# Mutating an antibody Fv against a MoaD/ThiS family protein

The target was a MoaD/ThiS family protein from Euryarchaeota: MLSQFFHLSEEDKIKIKVKLSAYYREIVGKKELNMELKEKITVNELMKMLVAEYPKLSEFTDYTMILLNHVYSDGTELIEDGDEIALFPPLDGG

The starting Fv, with its heavy (H:) and light (L:) chains each numbered sequentially, was: VH: QVQLVQSGAEVKKPGSSVKVSCKASGYTSTYVFINWVRQAPGQGLEWMGEILPIEDMDYYNEKFKAKATITADKSTSTAYMELSSLRSEDTAVYYCARSNALDPSDGIYWGQGTTVTVSS VL: DIQMTQSPSSLSASVGDRVTITCRASQDVKNRVNWYQQKPGKAPKLLIYYASNLQSGVPSRFSGSGSGTDFTFTISSLQPEDIATYFCQQRRYTPYTFGGGTKVEIK

Folding the sequences together gives this model.
Amino acid sequence: MLSQFFHLSEEDKIKIKVKLSAYYREIVGKKELNMELKEKITVNELMKMLVAEYPKLSEFTDYTMILLNHVYSDGTELIEDGDEIALFPPLDGG
Amino acid sequence: QVQLVQSGAEVKKPGSSVKVSCKASGYTSTYVFINWVRQAPGQGLEWMGEILPIEDMDYYNEKFKAKATITADKSTSTAYMELSSLRSEDTAVYYCARSNALDPSDGIYWGQGTTVTVSS
Amino acid sequence: DIQMTQSPSSLSASVGDRVTITCRASQDVKNRVNWYQQKPGKAPKLLIYYASNLQSGVPSRFSGSGSGTDFTFTISSLQPEDIATYFCQQRRYTPYTFGGGTKVEIK
């Protein structure tokens, strides 16, 4: 299997930025988070990690609009090094 | 159809500032970015930054962060870019362009461009 | 910043010729590459989005291909109205950098 080179480089260095607005900023206490991931995960899996760190987010996760690199995401995309994720509440508020 | 109409040409002295406007008319989606792109005479295109007006989130090319301030007024569907401390090398055509965060197939609509000339 | 190395910088071809322009990204940009046409004194016009999707209203002689770092734009049969400068742009990571452009002329 030729994956040994790609396997090592991909798993060690995933740095991302998560931008937050409205309720998410109030719950997390910051406009943005700089996160380091040990492996590639989906946007949905990132949301689970954030809920684990900040349990109050669970009240809004079903209604969250997600942009991955400034384009709508349904949560199934894999996160790559350097990605920016933006999380927004639903337009009709909460 | 969606149209982006920019403010008129400007002739400025070195050291002054200029504020270029970009008004969207026709249909406008709520989750759109307004991008700013410059083109110096006879040169290529440089992305300067963008704003998502619905969330008041802006993003800058670091090259232009000290030069440009990007803002938007949702009530008038107008985006602005202010260039400060103008120098002759800031002479260029400045374009605004709209991209749709929700639907990439919606295309990109460009303003007609605003020529800014900086001369003594 | 991601460099987009576009080649050639200019070309001259006859009406009906197949024209090929390339862009190479300094990093993996997936399929997040657009191609634009710009005529003198005019704003750029989007032709191809997401590397290979033809924008509505654009003639089918224009096409794009590629993913990752290597991208190709093709005019299958050059027409007189295709005289313009063509640019690639990556939109995976900010700043959304453009290639240097390719000026296309008719012989």
């Amino acid at each position: 299997m030729l994956s040994q080179f790609f396997h090592l480089s991909e798993e060690d260095k995933i740095k991302i930025k998560v931008k937050l607005s409205a309720y998410y900023r109030e719950i997390v206490g910051k406009k943005e988070l700089n996160m380091e991931l040990k492996e590639k995960i989906t946007v949905n899996e990132l949301m689970k990690m954030l809920v684990a760190e900040y349990p109050k987010l669970s009240e809004f996760t079903d209604y969250t609009m997600i942009l991955l690199n400034h384009v709508y995401s349904d949560g199934t995309e894999l996160i790559e090094d350097g990605d920016e994720i933006a999380l927004f509440p639903p337009l009709d508020g909460g | 159809q969606v149209q982006l109409v920019q403010s008129g040409a400007e002739v400025k002295k070195p050291g002054s500032s200029v504020k270029v406007s970009c008004k969207a008319s026709g249909y406008t989606s709520t989750y759109v970015f307004i991008n700013w792109v410059r083109q110096a005479p006879g040169q290529g295109l440089e992305w300067m930054g963008e704003i998502l007006p619905i969330e008041d989130m802006d993003y800058y090319n670091e090259k232009f962060k000290a030069k440009a301030t990007i803002t938007a007024d949702k009530s008038t569907s107008t985006a602005y870019m202010e260039l400060s401390s103008l120098r002759s090398e800031d002479t260029a055509v400045y374009y605004c362009a709209r991209s749709n965060a929700l639907d990439p197939s919606d295309g990109i609509y460009w303003g007609q461009g605003t020529t800014v000339t900086v001369s003594s | 910043d991601i460099q987009m190395t576009q080649s050639p910088s200019s070309l001259s071809a006859s009406v009906g010729d197949r024209v090929t322009i390339t862009c190479r990204a300094s990093q993996d940009v997936k399929n997040r590459v657009n191609w634009y046409q710009q005529k003198p004194g005019k704003a750029p016009k989007l032709l191809i989005y997401y590397a290979s999707n033809l924008q509505s209203g654009v003639p089918s002689r224009f096409s794009g291909s590629g993913s990752g770092t290597d991208f190709t734009f093709t005019i299958s049969s050059l027409q007189p109205e295709d005289i313009a400068t063509y640019f690639c742009q990556q939109r995976r990571y900010t700043p959304y950098t453009f290639g240097g452009g390719t000026k296309v002329e008719i012989k």

All structures and binding effects described here were computed, not measured.

## The light chain near the target's Asn69 and His70

The first design combined H:Phe33 to Val, L:Arg32 to Thr and L:Tyr96 to Phe. H:Phe33 had rested against the target's Leu67 and His70, while L:Arg32 had hydrogen-bonded to the target's Asn69 backbone and L:Tyr96 to its His70. When these mutations were made, predicted binding went down, and the starting design was kept.

H:Val33 and L:Thr32 made no lasting contact, and L:Phe96, lacking a hydroxyl, lay against His70 without the hydrogen bond. L:Thr94 gained a hydrogen bond to the target's Glu84, but H:Met57 left its Phe88. Any of the three mutations could have been responsible.

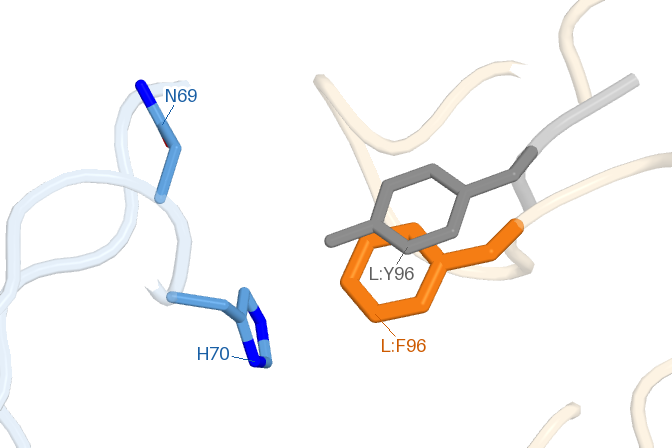
L:Tyr96 to Phe, with the old side chain in gray, the new one in orange and the target's Asn69 and His70 in blue. The close-ups each come from a single predicted structure, whose polar contacts are dashed; the text goes by what most predictions agree on, which may be fewer bonds.

L:Arg91 to Asn changed a CDR-L3 residue that had no stable contact with the target. With this mutation, the interaction was predicted to be favoured, and it became the best design so far. L:Asn91 only grazed the target's Asn69, while L:Thr94 gained a hydrogen bond to its Glu84. The benefit may have been indirect, with removal of a bulky, charged side chain letting the loop settle.

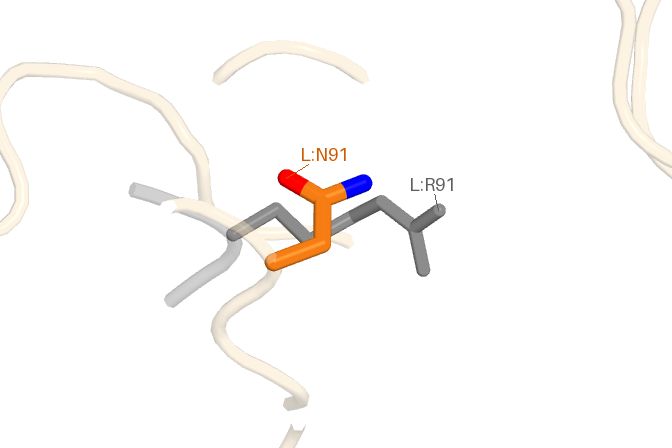
A close-up of L:Arg91 to Asn.

## The heavy-chain loops, from the target's Phe88 to Val71

H:Tyr31 to Asp replaced a CDR-H1 ring that lay against the target's Met65, Phe88 and Leu91 and hydrogen-bonded to its Pro89 backbone. Modelled affinity appeared lower than that of the best design so far, so the tyrosine stayed. H:Asp31 merely brushed Phe88, and a new salt bridge from L:Arg92 to the target's Glu80 did not compensate. A short, charged side chain was probably a poor cover for this hydrophobic patch.

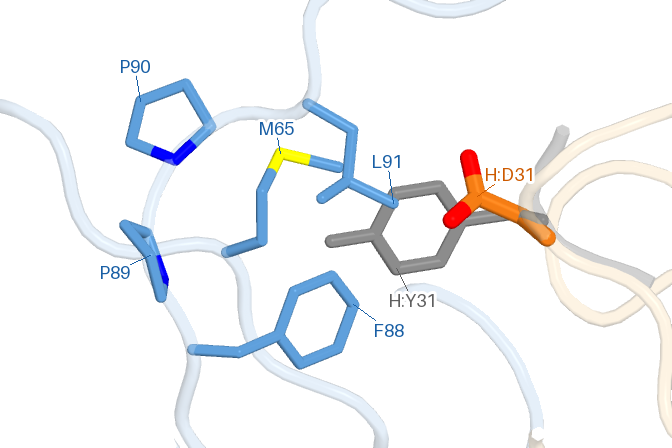
H:Tyr31 to Asp beside the target's Met65, Phe88, Pro89 and Leu91.

H:Glu50 to Gln removed the charge from a CDR-H2 residue that hydrogen-bonded to the target's His70. In the predictions, this variant behaved like the best design so far and was not carried forward. Glutamine kept the bond, suggesting that His70 needed a polar partner here more than a negative charge.

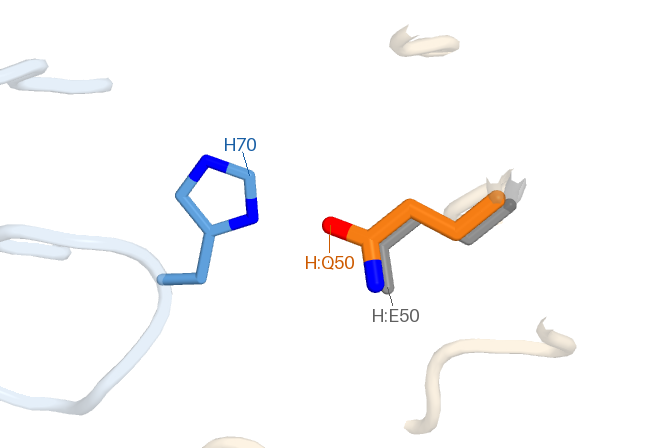
H:Glu50 to Gln next to the target's His70.

H:Pro104 to Gly altered a CDR-H3 residue at the fringe of the target's Val71. The computed verdict was a probably neutral change, and proline was retained. Glycine skimmed Val71 just as lightly, although H:Tyr31 lost its packing with the target's Leu91, and H:Leu102 with its Tyr72. Proline's rigidity seemed to matter little here.

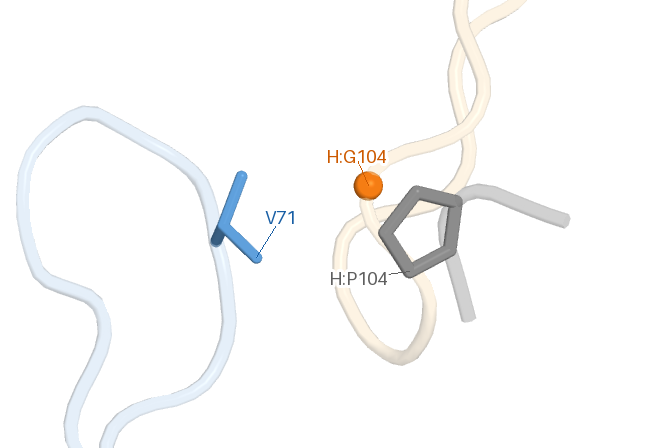
H:Pro104 to Gly near the target's Val71.

## CDR-L1 and the target's backbone

L:Arg32 to Pro replaced the side chain that reached the backbone of the target's Asn69. Once this mutation was made, predicted binding fell, and it was dropped. Proline had no persistent contact with the target. Losing a long, positively charged side chain was a plausible cause, and proline may also have constrained the loop.

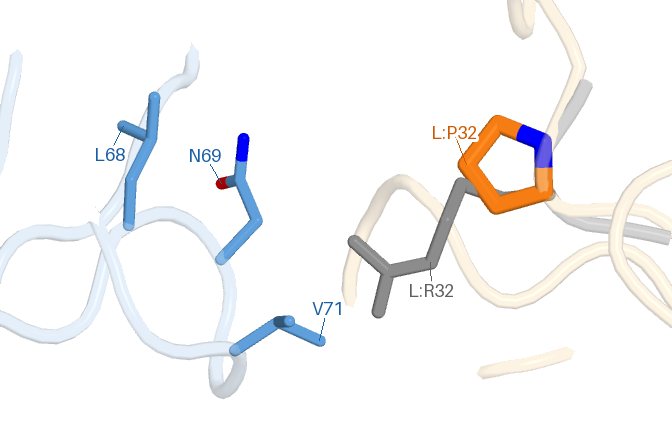
L:Arg32 to Pro with the target's Leu68, Asn69 and Val71.

L:Arg32 to Ala exchanged the same partner of Asn69 for a small residue. With alanine, the modelled interaction was disfavoured, so arginine remained. L:Ala32 had no hold on the target, though H:Glu55 gained a backbone hydrogen bond with the target's Arg25. Because alanine lacks proline's backbone restrictions, the two results together pointed to the missing arginine side chain as the likely cost.

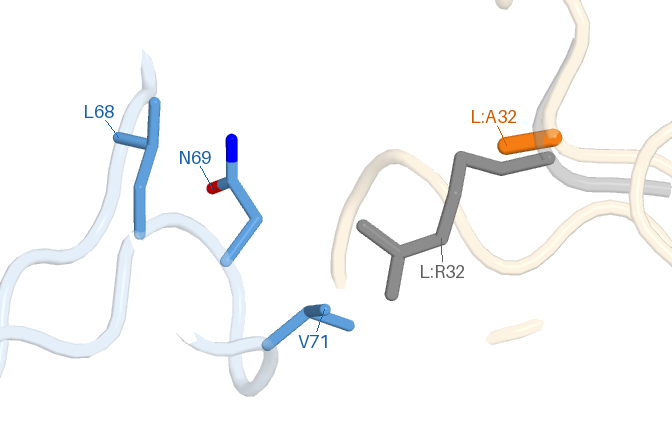
L:Arg32 to Ala with the target's Leu68, Asn69 and Val71.

## The target's strands and neighbouring loops

The next design combined H:Tyr31 to Pro, H:Leu52 to Asn and H:Ala101 to Leu. H:Tyr31 had covered the target's Met65, Phe88 and Leu91 and bonded to its Pro89 backbone, and H:Leu52 had also touched Phe88. H:Ala101 had sat against the target's Leu67 and shared a backbone-to-backbone hydrogen bond with its Tyr72. Predicted affinity was far lower than that of the best design so far, and all three were discarded.

H:Pro31 kept Met65 and Leu91 but lost Phe88 and Pro89, while H:Asn52 set a polar amide against Phe88. H:Leu101 touched the target's Leu67 and His70 but lost the Tyr72 bond, and H:Phe33 shifted from Leu67 to Phe88. New contacts from H:Glu55 to the target's Pro89 and from H:Asp56 to its Arg25 were not enough. Crowding and lost hydrogen bonds may both have contributed, but no single mutation could be blamed.

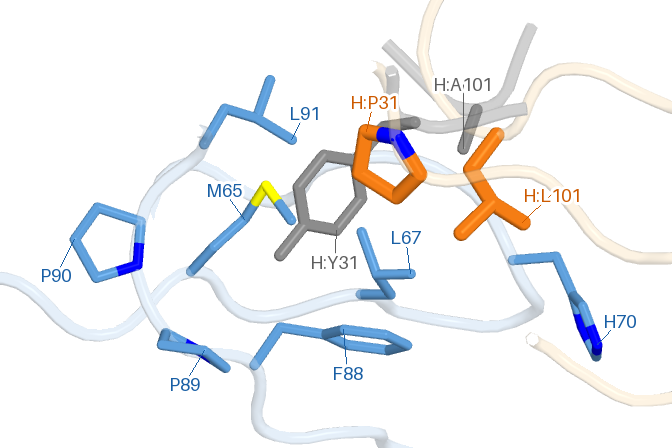
H:Tyr31 to Pro and H:Ala101 to Leu among the target's Met65, Leu67, His70, Phe88 and Leu91.

L:Tyr93 to Ser shortened a CDR-L3 side chain that leaned on the target's Gly82. The variant was modelled as a binder equivalent to the best design so far and was not adopted. Serine gave up that contact, while L:Tyr96 gained packing against the target's His70. The ring's contact with Gly82 was apparently worth little, or its loss was offset.

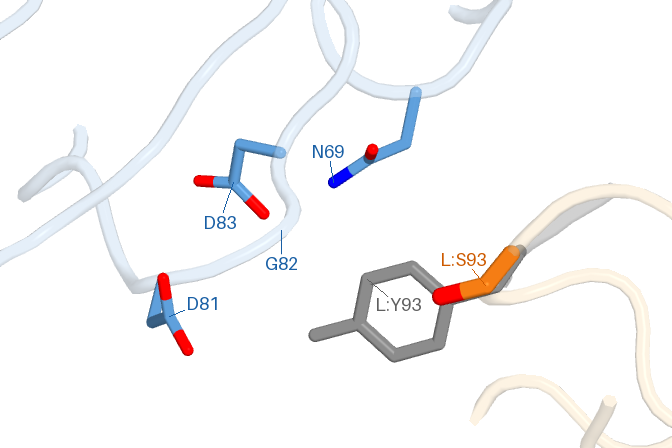
L:Tyr93 to Ser near the target's Asn69, Asp81, Gly82 and Asp83.

H:Tyr59 to Arg replaced a CDR-H2 ring nestled against the target's Lys19, His70 and Glu84. The computation marked this as probably a much worse binder, and tyrosine was kept. The complex could not be modelled reliably, so no new contacts could be read. Arginine may have lacked the ring's fit while bringing a positive charge close to Lys19.

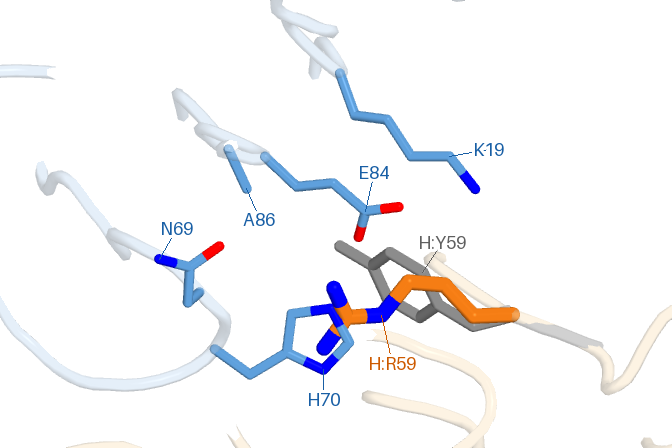
H:Tyr59 to Arg, laid onto the earlier design's pose, with the target's Lys19, His70 and Glu84.

L:Arg32 to Lys put a different basic residue in place of the one bonded to the target's Asn69 backbone. When this swap was made, predicted binding stayed about level, and the best design so far stood. Lysine formed no stable contact, while L:Arg92 gained a salt bridge with the target's Glu80. Since proline and alanine had also lost the Asn69 bond but fared worse, length or positive charge probably mattered more than the bond itself.

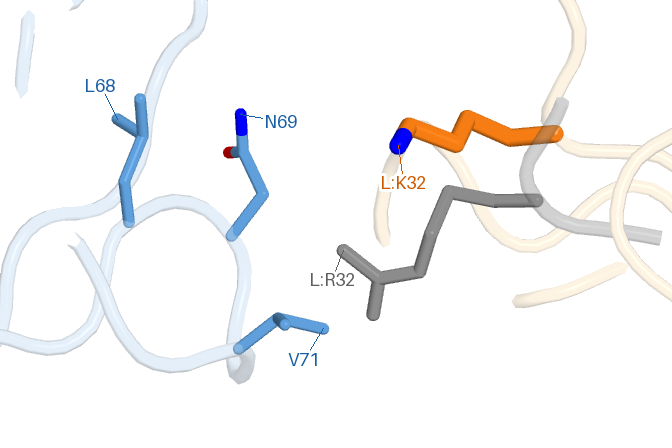
L:Arg32 to Lys with the target's Leu68, Asn69 and Val71.

## CDR-H2 at the target's Ser21 and Phe88

H:Glu55 to Pro changed an acidic residue lying against the target's Phe88. With this mutation, the interaction was predicted to be favoured, and it joined L:Asn91 in the best design so far. H:Pro55 touched both Phe88 and the target's Ser21, making a backbone hydrogen bond with the latter. H:Ile54 now met the target's Leu91 and H:Tyr31 bonded to that residue's backbone, although H:Leu52 left Phe88. A compact, uncharged residue probably suited this aromatic surface better than a carboxylate, which is costly to shield from water.

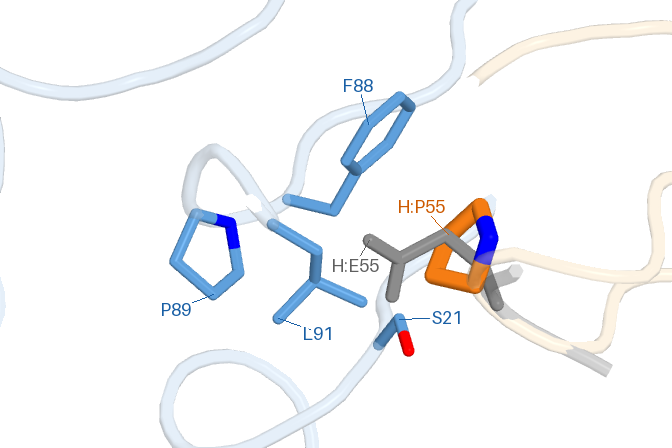
H:Glu55 to Pro beside the target's Ser21, Phe88, Pro89 and Leu91.

H:Pro55 to Ala, H:Met57 to Ile and H:Ile108 to Val were then made together. H:Pro55 had engaged the target's Ser21 and Phe88, H:Met57 had lain along its Lys19, Leu20, Ser21 and Ala86, and H:Ile108 had no regular contact. Computed affinity appeared higher, making this the best design so far, with all three mutations carried forward.

H:Ala55 kept the Ser21 backbone bond and the Phe88 contact, so neither required proline. H:Ile57 fitted against Lys19, Ser21 and Phe88, while H:Val108 stayed off the target. H:Leu52 regained Phe88, and H:Asp56 formed a backbone hydrogen bond and a salt bridge with the target's Arg25. CDR-H2 seemed better seated overall, though each mutation's share was unknown.

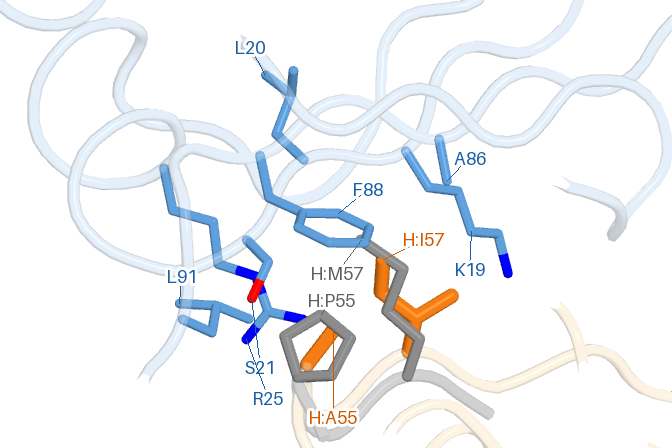
H:Met57 to Ile and H:Pro55 to Ala with the target's Lys19, Ser21, Arg25 and Phe88.

## CDR-L3 and the target's acidic residues

L:Asn91 to His revisited a position that by then had no consistent target contact. The variant behaved in the predictions much like the best design so far, so asparagine stayed. Histidine did not engage the target either, and H:Pro104 lost its packing with the target's Val71. This fitted the idea that the earlier gain came from removing arginine.

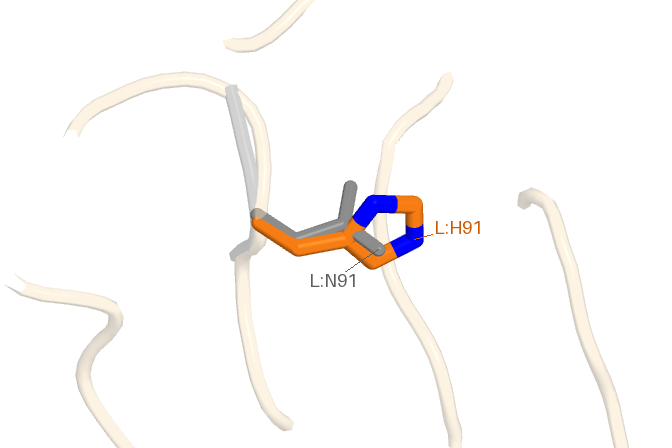
A close-up of L:Asn91 to His.

Another design combined H:Tyr59 to Arg, L:Arg92 to Ser and L:Tyr93 to Thr. H:Tyr59 had contacted the target's Lys19, His70 and Glu84, and L:Tyr93 its Gly82. L:Arg92 had hydrogen-bonded to the target's Asn69 and formed salt bridges with its Glu80 and Asp83. The prediction read as probably a far worse binder, and the set was rejected.

No dependable binding arrangement emerged. H:Tyr59 to Arg had caused a similar predicted loss alone and could have accounted for this one, leaving the cost of the lost salt bridges unresolved.

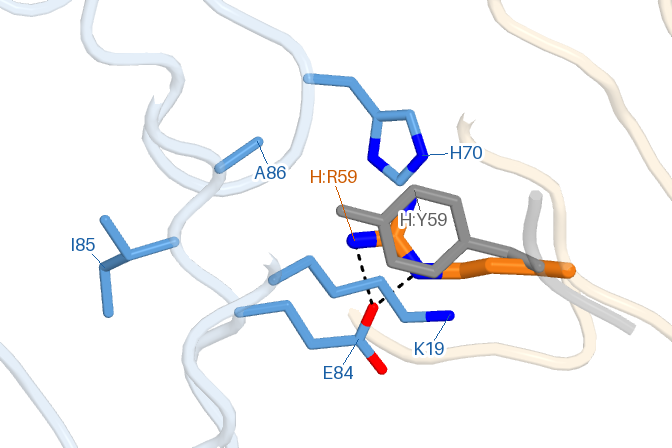
H:Tyr59 to Arg with the target's Lys19, His70, Glu84 and Ala86.

## The heavy chain at the target's Leu91 and Leu67

H:Ile54 to Phe enlarged a hydrophobic residue touching the target's Leu91. When this mutation was made, predicted binding hardly moved, and isoleucine was retained. Phenylalanine still met Leu91, as now did H:Thr30, H:Tyr31 and H:Ala55. The contacts did not explain why this extra packing brought no gain.

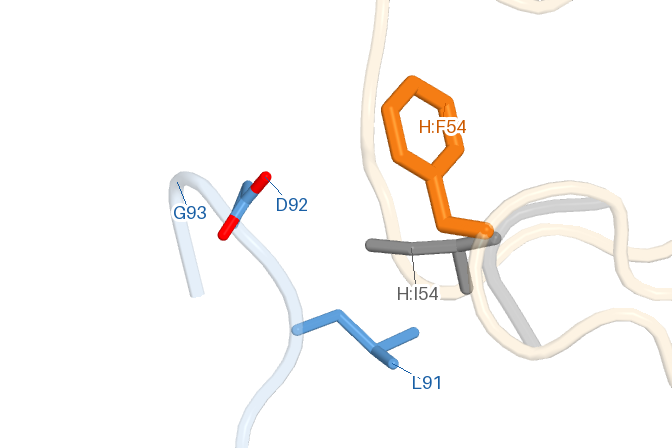
H:Ile54 to Phe near the target's Leu91, Asp92 and Gly93.

H:Phe33 to Gln replaced the ring that rested on the target's Leu67 and His70. With glutamine, the modelled interaction was essentially unaffected, and the mutation was not kept. H:Gln33 hydrogen-bonded to the His70 backbone, while H:Ile57 lost touch with the target's Phe88. The polar bond may have made up for the lost packing, something valine's side chain could not have offered.

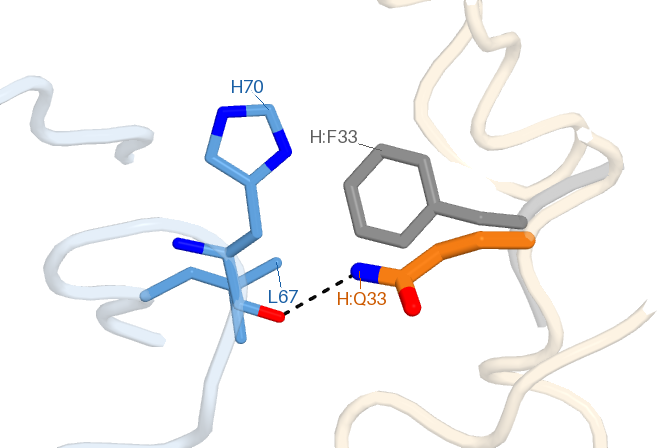
H:Phe33 to Gln beside the target's Leu67 and His70.

## The interface as a whole

The best design overall carried L:Arg91 to Asn, H:Glu55 to Ala, H:Met57 to Ile and H:Ile108 to Val. It was predicted to bind far better than the starting Fv, with a confidently modelled interface.

Its sequence was: VH: QVQLVQSGAEVKKPGSSVKVSCKASGYTSTYVFINWVRQAPGQGLEWMGEILPIADIDYYNEKFKAKATITADKSTSTAYMELSSLRSEDTAVYYCARSNALDPSDGVYWGQGTTVTVSS VL: DIQMTQSPSSLSASVGDRVTITCRASQDVKNRVNWYQQKPGKAPKLLIYYASNLQSGVPSRFSGSGSGTDFTFTISSLQPEDIATYFCQQNRYTPYTFGGGTKVEIK

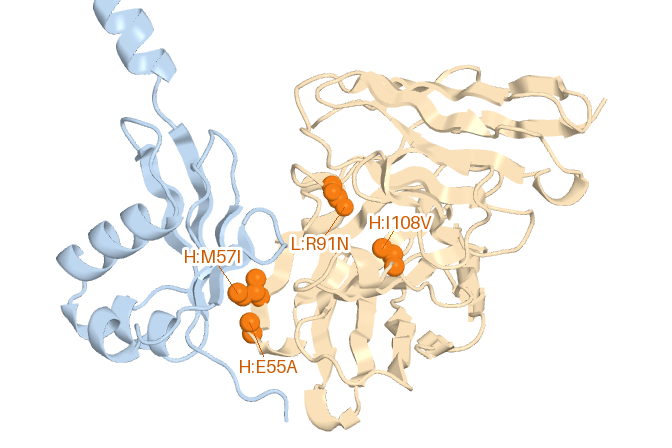
The final complex, with the target in pale blue, the binder in pale orange and the side chains that differ from the start as orange spheres.

The predictions favoured tyrosines at two sites: H:Tyr31 over the target's Met65 and Phe88, and H:Tyr59 against its Lys19, His70 and Glu84. Between them, they favoured a largely nonpolar CDR-H2 surface, with compact alanine or proline at H:55, isoleucine or phenylalanine at H:54, and H:Leu52 and H:Ile57 against Phe88. On the light chain, they preferred a long basic residue at L:32 and asparagine or histidine at L:91.

The best model also paired H:Asp56 with the target's Arg25, L:Lys30 with its Glu80, L:Arg92 with its Glu80 and Asp83, L:Tyr96 with its His70, and the H:Ala101 backbone with its Tyr72, though none of these was tested alone. Glutamine was tolerated at H:33 and H:50, as were smaller residues at L:93 and H:104.

The changes to avoid, by these predictions, were aspartate at H:31, proline or alanine at L:32 and especially arginine at H:59, along with combinations that disturbed several contacts around the target's Leu67, His70 and Phe88 at once.